# Editing an antibody Fv against a Paenibacillus PqqD family chaperone

The target is a lasso peptide biosynthesis PqqD family chaperone from Paenibacillus.

Target sequence: MIAALTLDSCVRQGEEHLASDIEGEKVLLHTGTYAYYNLGDIGGDIWSRLEGAATVRQVVDALMIDYAVERPECERRVLDFLEQLREQGLIRVEA

Starting Fv, with heavy (H:) and light (L:) chains each numbered sequentially: VH: EVQLQQSGAELVRPGALVKLSCKASGFTFDDNIMHWVKQRPEQGLELIGWIDLEIGFSIYDPKFQDKASITADTSSNTAYLQLSSLTSEDTAVYYCARNEDKVIAYWGQGTTLTVSS VL: DIKMTQSPSSMSASLGESVTITCKASRDIGDMLSWYQQKPWKSPKTLIYYASNLFDGVPSRFSGSGSGQDYSLTISSLESDDTATYYCLQDEVFPHTFGSGTKLELK

Modelled complex:
């Protein structure tokens, strides 16, 4: 059973991907499944911050500097995005 | 009632670009995934990819990665399918389909695209 | 890619009969299979999800079964309104793939 991510969860990029910037958009290829992803503008920013391990709270804090959004909404969107990345095998949760 | 309203039929020339739309309305859902599906009579149904309408994250079947671009406008709950470098193989009906609880639950009415010289 | 082999490709049946349509996956898909009905000139409609769960509003004469690689859709007490093409879809492994469809015609 996999527990839901929380603001204290620590996550980082997995190793099974190729990343590129195409016309300002972050694009990923999962090397195991060959699935092709476009992360969107904010998603690309989040992804780049996971090159090293980060807590969800740290990611939210960083985004609040650059984006005009209420904190509870930012937290929800970041959690949802990270859960989707975990479902696709693109990030891992660190102990 | 949940409704998926797709844009109208398109008649376009080879080599052109077209952008199809699908607007979701009705009750709020926990699952924000919107799929795009292509149907040619001889080919049945093919999944092009999907997008999370809330966060804009999209995923594509490799067969469509150079053909299709899926985007969303989260404020209007609208997904878009852009098809480029059109050929006769792109002549099809295109459906949007939205999840409920991780399964495809609702389908749009379809948009007919005809690519004709 | 997971290949979904749907059988038969077409069939005819009489009102009141029962029919069974099958889908075989090229590998175990863990009950991640759904069934759709598409009537002529209409968009698809969801019938069954997770192999056997009936979607809301679908008549109970539709039922799904199977596991692993082998799945079936059974339509009992056929009505003329059941004339349609039926598709399965696996969503266990990306890219998600449809079966080729089964056309059902009432005699």

All structures and binding effects described here were computed, not measured.

## Design 1

With H:E54S/H:S58M/H:K102R/L:F94Y, predicted engagement with the target faded sharply. In the starting design, H:Glu54 formed salt bridges with target Arg76 and Arg77, H:Ser58 made a backbone hydrogen bond with target Asn38, and L:Phe94 rested on target Ala35. Serine cannot keep those salt bridges, but the variant had no reliable pose, and no single edit could be blamed.

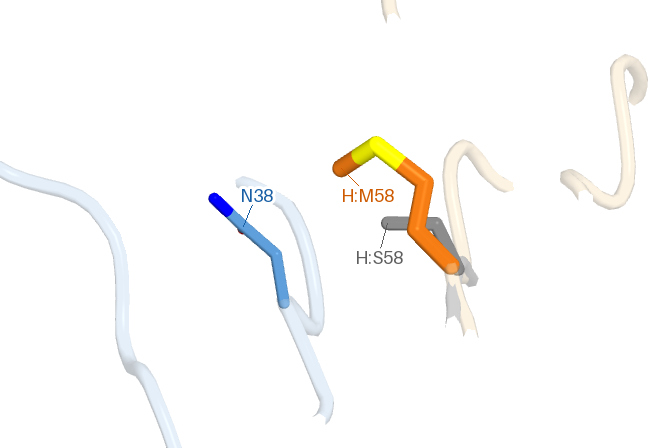
H:S58M beside target Asn38, with the old side chain gray, the new one orange and the target blue. Throughout, dashed lines are the polar contacts of just the one model drawn; the text follows the consensus of the predictions, so the two can differ.

## Design 2

Judged against the incumbent, still the starting design, the H:I59R variant's predicted hold was looser. H:Ile59, in CDR-H2, had lain against Ala35 and Tyr37 on a target strand. Arginine yielded no trustworthy pose; its long, charged side chain probably suited this largely nonpolar patch poorly.

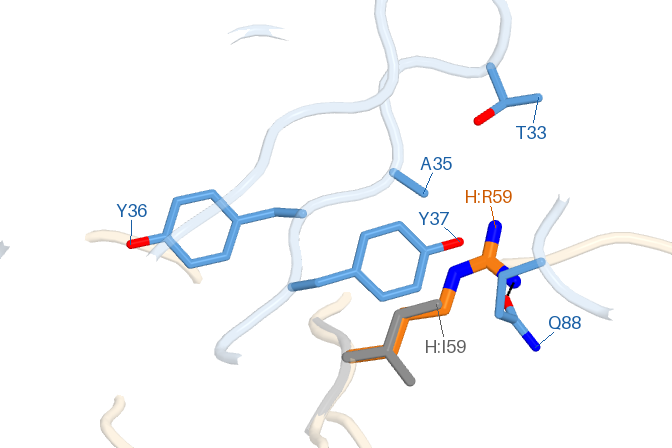
H:I59R with target Thr33, Ala35, Tyr36, Tyr37 and Gln88.

## Design 3

H:I55W/H:F57S/H:S58W/H:K102M came out as probably far weaker than the incumbent. H:Ile55 had touched target Phe81, while H:Phe57 had nestled among target Tyr37, Leu39, Phe81, Gln84, Leu85 and Gln88. The variant could not be placed with confidence. Losing a ring that spanned both strand and helix was a plausible cause, though the two bulky tryptophans could also have contributed.

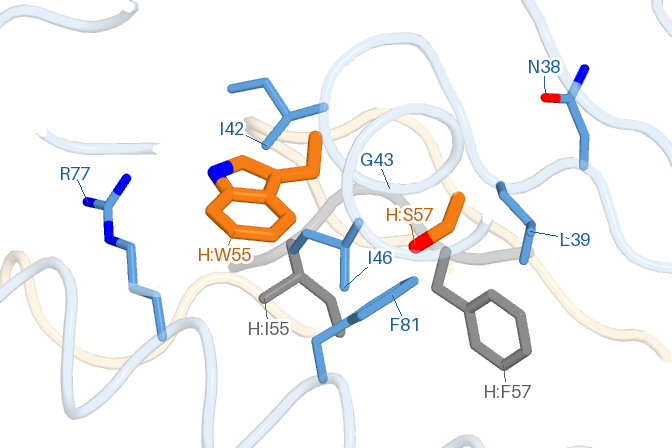
H:F57S and H:I55W near target Asn38, Leu39, Ile42, Arg77 and Phe81.

## Design 4

The H:D52N/H:I55M/H:S58Q/H:I59V mutant was expected to bind more avidly than the incumbent, and replaced it. H:Asp52 had only grazed target Gln84, whereas neutral H:Asn52 hydrogen-bonded to it. Flexible H:Met55 reached beyond target Phe81 to Ile42 and Arg77. H:Gln58 kept the backbone bond to target Asn38 and added packing against it.

H:Val59 retained target Tyr37 but gave up Ala35, and H:Phe57 lost target Gln88. The gains apparently outweighed these losses, although the credit belonged to the four edits as a set.

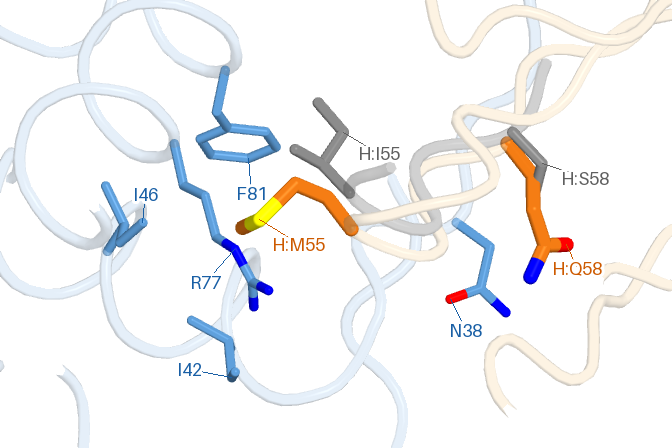
H:I55M and H:S58Q with target Asn38, Ile42, Ile46, Arg77 and Phe81.

## Design 5

With H:F57Y, modelled engagement dropped steeply. The tyrosine still met target Leu39, Phe81 and Gln84, and gained a hydrogen bond to Gln84, but lost Tyr37 and Leu85. H:Asn52 also lost its own bond to target Gln84. The added hydroxyl seemed to shift the ring out of a snug hydrophobic seat, merely trading one hydrogen bond for another.

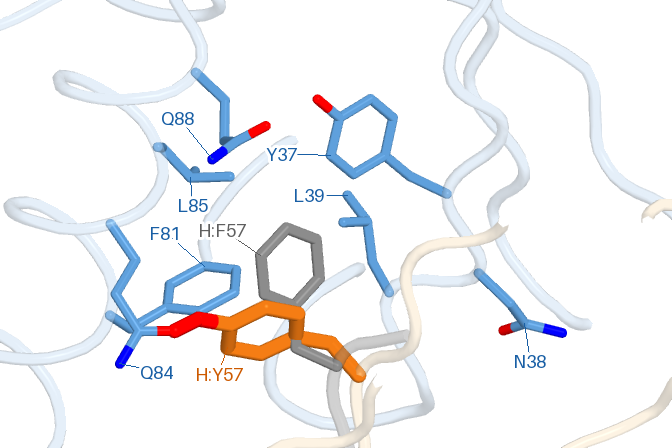
H:F57Y among target Tyr37, Leu39, Phe81, Gln84, Leu85 and Gln88.

## Design 6

Beside the incumbent, the H:N32Y variant had a much looser predicted grip. H:Asn32, in CDR-H1, had made no stable target contact, and the tyrosine variant had no dependable pose, so contacts did not explain the result. The large ring may have crowded the neighbouring loops.

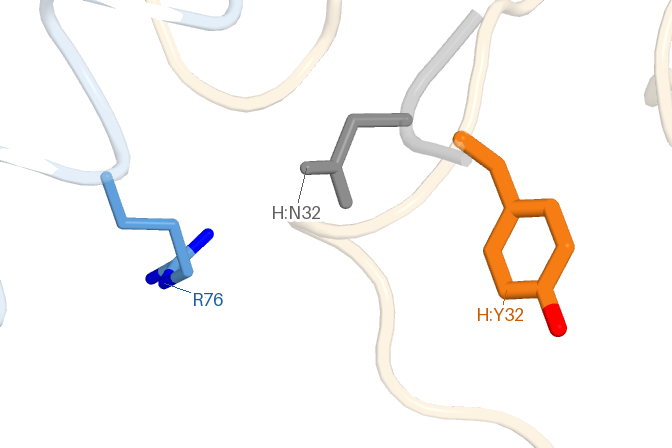
H:N32Y near target Arg76.

## Design 7

H:F29Y was rated as probably tighter than the incumbent, and was carried forward. H:Phe29, in CDR-H1, had just brushed target Arg76, and the tyrosine made no persistent contact. The gains appeared elsewhere: H:Trp50 settled against target Gln84, and framework H:Pro62 against target Ala35. Any benefit was presumably indirect, perhaps a small adjustment in how the loops sat.

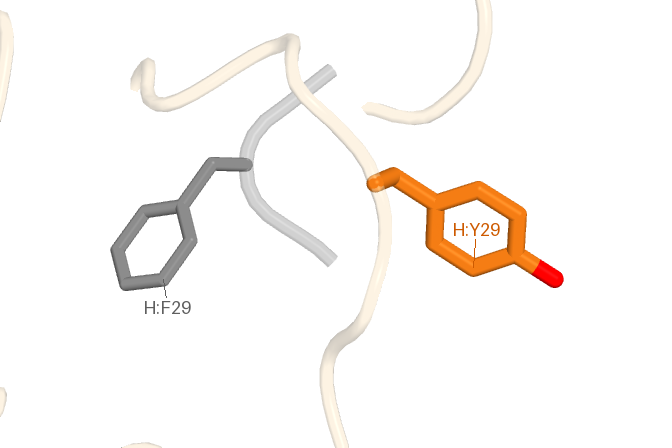
H:F29Y, with no target residue close enough to be drawn.

## Design 8

The H:I33L/H:E54W/H:V59Y/H:K102R mutant was expected to bind less avidly than the incumbent. H:Trp54 still leaned on target Arg77, but shed both the glutamate's salt bridge with Arg76 and its closeness to acidic Glu73 and Asp80. In CDR-H3, H:Arg102 preserved the salt bridge that H:Lys102 by now made with target Glu87.

H:Leu33 packed more fully on target Gln84, H:Tyr59 added target Ala35, and H:Met55 and H:Phe57 extended their reach. However, H:Trp50 left target Gln84, and H:Pro62 left target Tyr34 and Ala35. Added packing in some places apparently failed to repay the losses in others.

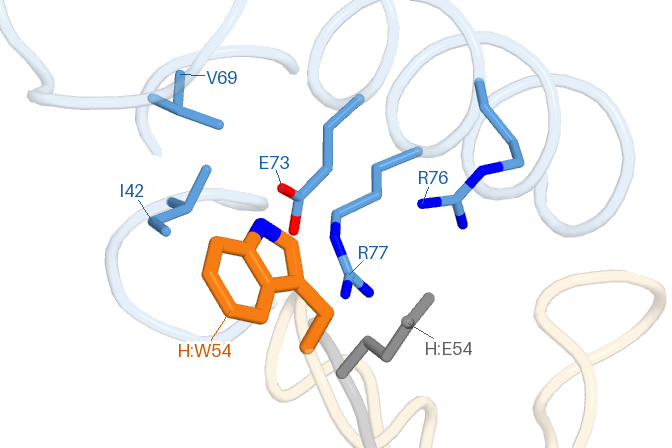
H:E54W with target Ile42, Val69, Glu73, Arg76 and Arg77.

## Design 9

With H:M55F/H:F57Y/H:Q58I/L:F94Y, computed engagement fell markedly, and no credible pose emerged. The edits replaced the side chains lying on target Ile42, Phe81, Asn38 and Ala35. H:F57Y had been costly by itself and might have been sufficient here, so little could be learned about the other three.

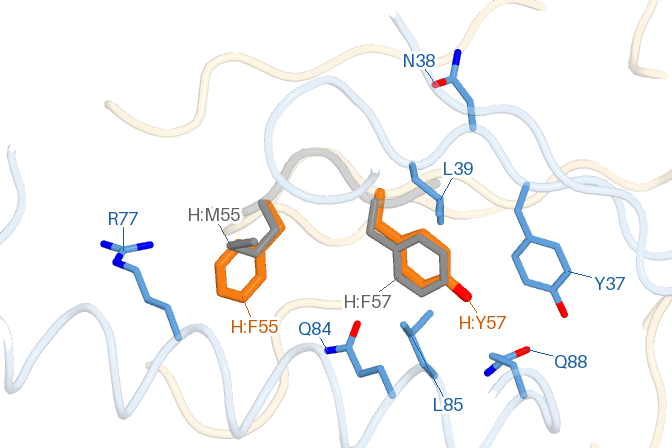
H:F57Y and H:M55F near target Tyr37, Leu39, Arg77, Gln84 and Leu85.

## Design 10

Against the incumbent, the H:E54D variant's predicted hold was firmer, making it the new incumbent. The shorter acid gave up the salt bridge with target Arg76 but stayed against Arg77. It escaped the like charge of target Glu73, while remaining near Asp80. Meanwhile, H:Asn32 gained a hydrogen bond to target Gln84, and H:Ile33 packed against that same residue.

On this helix of mixed charge, less repulsion and a closer fit of CDR-H1 seemed to be worth more than a salt bridge.

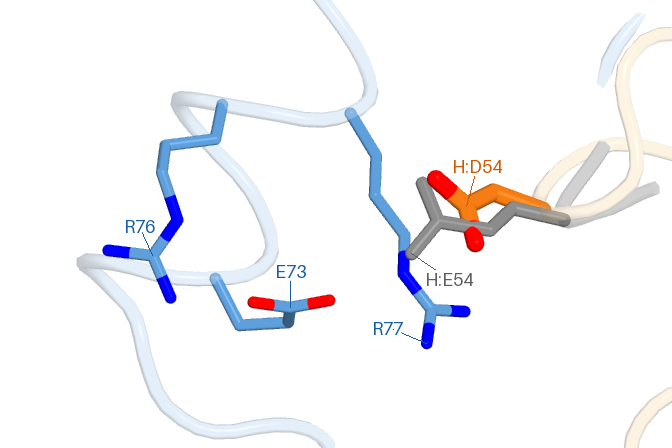
H:E54D with target Glu73, Arg76 and Arg77.

## Design 11

H:Y29F/H:N32D/H:I33N/H:M55L emerged as probably much looser than the incumbent. There, H:Tyr29 now rested on target Arg76, H:Asn32 and H:Ile33 held target Gln84, and H:Met55 covered target Ile42, Arg77 and Phe81. The variant's placement was uncertain. Putting a charge and a polar group in place of two Gln84 partners may have hurt, as may shortening the methionine.

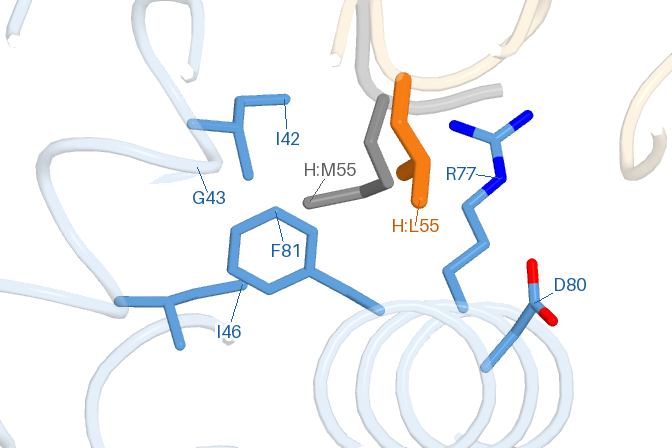
H:M55L among target Ile42, Gly43, Ile46, Arg77, Asp80 and Phe81.

## Design 12

The H:Y29Q/H:N32K/H:D54Y/H:Q58N mutant was predicted to bind far less avidly than the incumbent. The original side chains had contacted target Arg76, Gln84, Arg77 and Asn38, respectively. Without a reliable pose the cause stayed open, though larger residues at H:32 and H:54 had also featured in earlier setbacks.

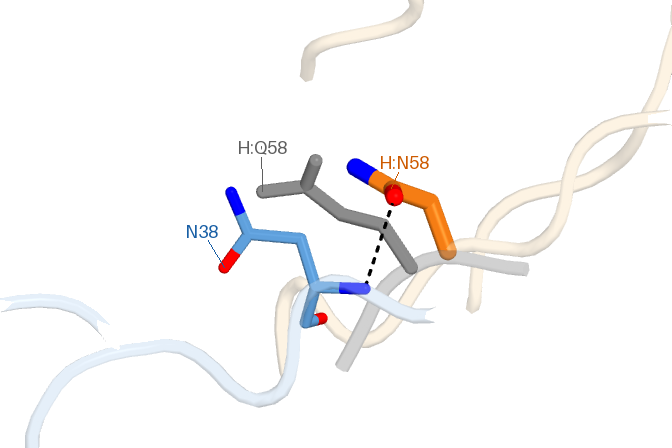
H:Q58N beside target Asn38.

## Design 13

With H:W50D, predicted engagement weakened greatly. H:Trp50, in CDR-H2, had packed against target Gln84, but the aspartate made no lasting contact. The hydrogen bond from H:Asn32 and the packing from H:Ile33 and H:Asn52 on that glutamine vanished too. The broad indole ring probably supported the whole cluster, a job that a small acid could not do.

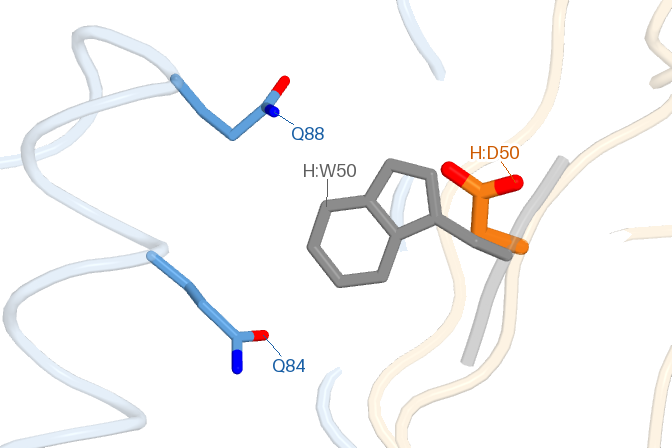
H:W50D with target Gln84 and Gln88.

## Design 14

Compared with the incumbent, the H:Y29F/H:N32H/H:N52V/H:G56T variant had a far looser modelled hold, with no convincing pose. Both asparagines had hydrogen-bonded to target Gln84, which valine's side chain cannot do. H:Gly56 had skimmed target Asn38, Leu39 and Gly40, where a branched threonine might lack room. Neither explanation was tested separately.

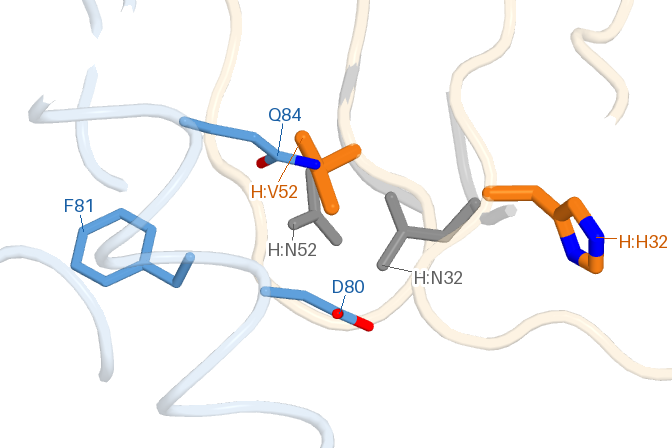
H:N52V and H:N32H, laid onto the earlier design's pose, with target Asp80, Phe81 and Gln84.

## Design 15

H:Y29V/H:W50L/H:Q58L/H:K102R was assessed as probably much weaker than the incumbent, and its pose was unresolved. The replaced residues had met target Arg76, Gln84, Asn38 and Glu87, respectively. Arginine had kept the Glu87 salt bridge in design 8, so losing the tryptophan was a likelier suspect, in line with design 13.

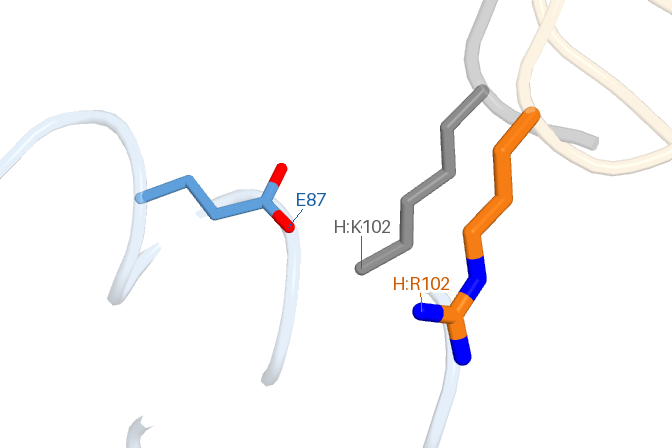
H:K102R, laid onto the earlier design's pose, beside target Glu87.

## Design 16

The H:F57D mutant was expected to bind much less avidly than the incumbent, and could not be positioned reliably. Aspartate removed the ring's packing against target Tyr37, Leu39, Phe81, Gln84 and Leu85. It would also bring a charge into mostly hydrophobic surroundings, probably at a heavy cost in shedding water.

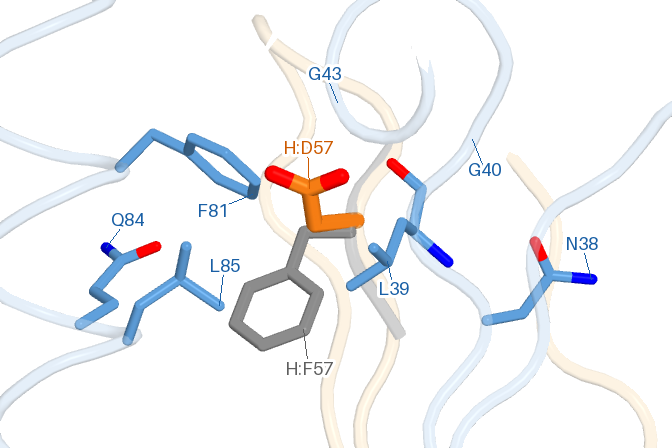
H:F57D, laid onto the earlier design's pose, near target Leu39, Phe81, Gln84 and Leu85.

## Design 17

With H:Y29R/H:F57S/H:K102R/L:F94M, computed engagement declined steeply. H:Arg29 made a salt bridge with target Glu73 and a backbone hydrogen bond with Arg76, but sat near the positive charges of Arg76 and Arg77. H:Arg102 and L:Met94 preserved the contacts with target Glu87 and Ala35.

H:Ser57, however, reached only target Leu39. Although H:Trp50 gained target Gln88, H:Asn32 lost its bond to target Gln84 and H:Asn52 its packing there. The vacated phenylalanine site was the most plausible cause.

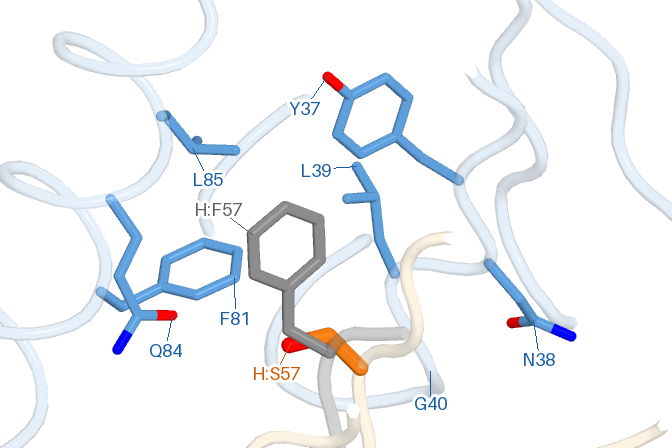
H:F57S with target Tyr37, Leu39, Phe81, Gln84 and Leu85.

## Design 18

Judged against the incumbent, the H:Y29A variant's predicted hold was neither firmer nor looser, so the incumbent stayed. Alanine gave up the tyrosine's packing on target Arg76 at no evident cost. That contact thus seemed dispensable, and the gain in design 7 was unlikely to have depended on tyrosine touching the target.

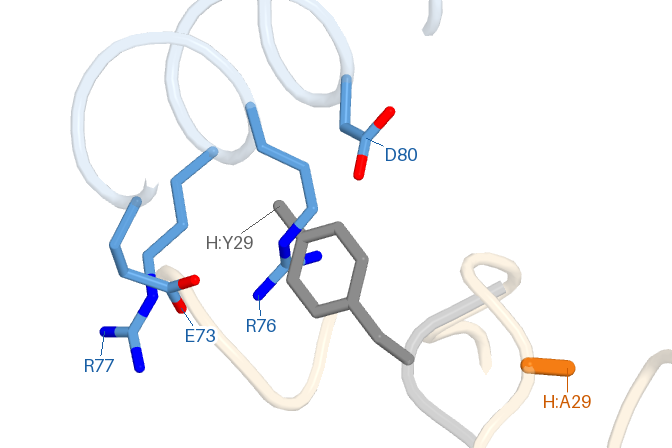
H:Y29A near target Glu73, Arg76, Arg77 and Asp80.

## The final design

Design 10 was the best overall, carrying H:F29Y/H:D52N/H:E54D/H:I55M/H:S58Q/H:I59V. It was predicted to bind far better than the start, through a confidently modelled interface.

Final sequence: VH: EVQLQQSGAELVRPGALVKLSCKASGFTYDDNIMHWVKQRPEQGLELIGWINLDMGFQVYDPKFQDKASITADTSSNTAYLQLSSLTSEDTAVYYCARNEDKVIAYWGQGTTLTVSS VL: DIKMTQSPSSMSASLGESVTITCKASRDIGDMLSWYQQKPWKSPKTLIYYASNLFDGVPSRFSGSGSGQDYSLTISSLESDDTATYYCLQDEVFPHTFGSGTKLELK

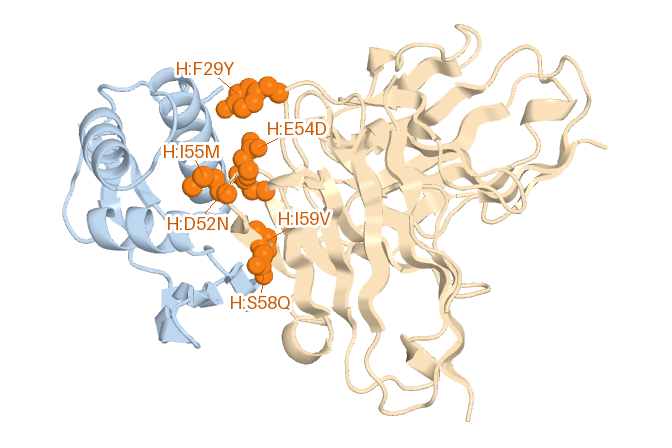
The final complex, with the target pale blue, the binder pale orange and side chains that differ from the start as orange spheres.

## What the predictions favored

CDR-H2 carried most of the interface. The clearest preference was for phenylalanine at H:57, seated among target Tyr37, Leu39, Phe81 and Leu85; even an added hydroxyl was costly. Around target Gln84, the predictions favored tryptophan at H:50, small hydrogen-bonding amides at H:32 and H:52, and isoleucine packing from H:33. A short acid at H:54 suited the charged helix better than a long one.

The best design also had flexible, hydrophobic methionine at H:55, glutamine at H:58 and compact valine at H:59, although these arrived together with H:Asn52. Backbone bonds from H:58 and H:60 paired with target Asn38 and Tyr36, while H:Lys102 reached target Glu87 and L:Phe94 covered target Ala35. H:29 accepted either tyrosine or alanine.

The predictions argued against acids at H:50 or H:57, arginine at H:59, a bulky ring at H:32, and any new contact bought by disturbing H:Phe57 or the cluster around target Gln84.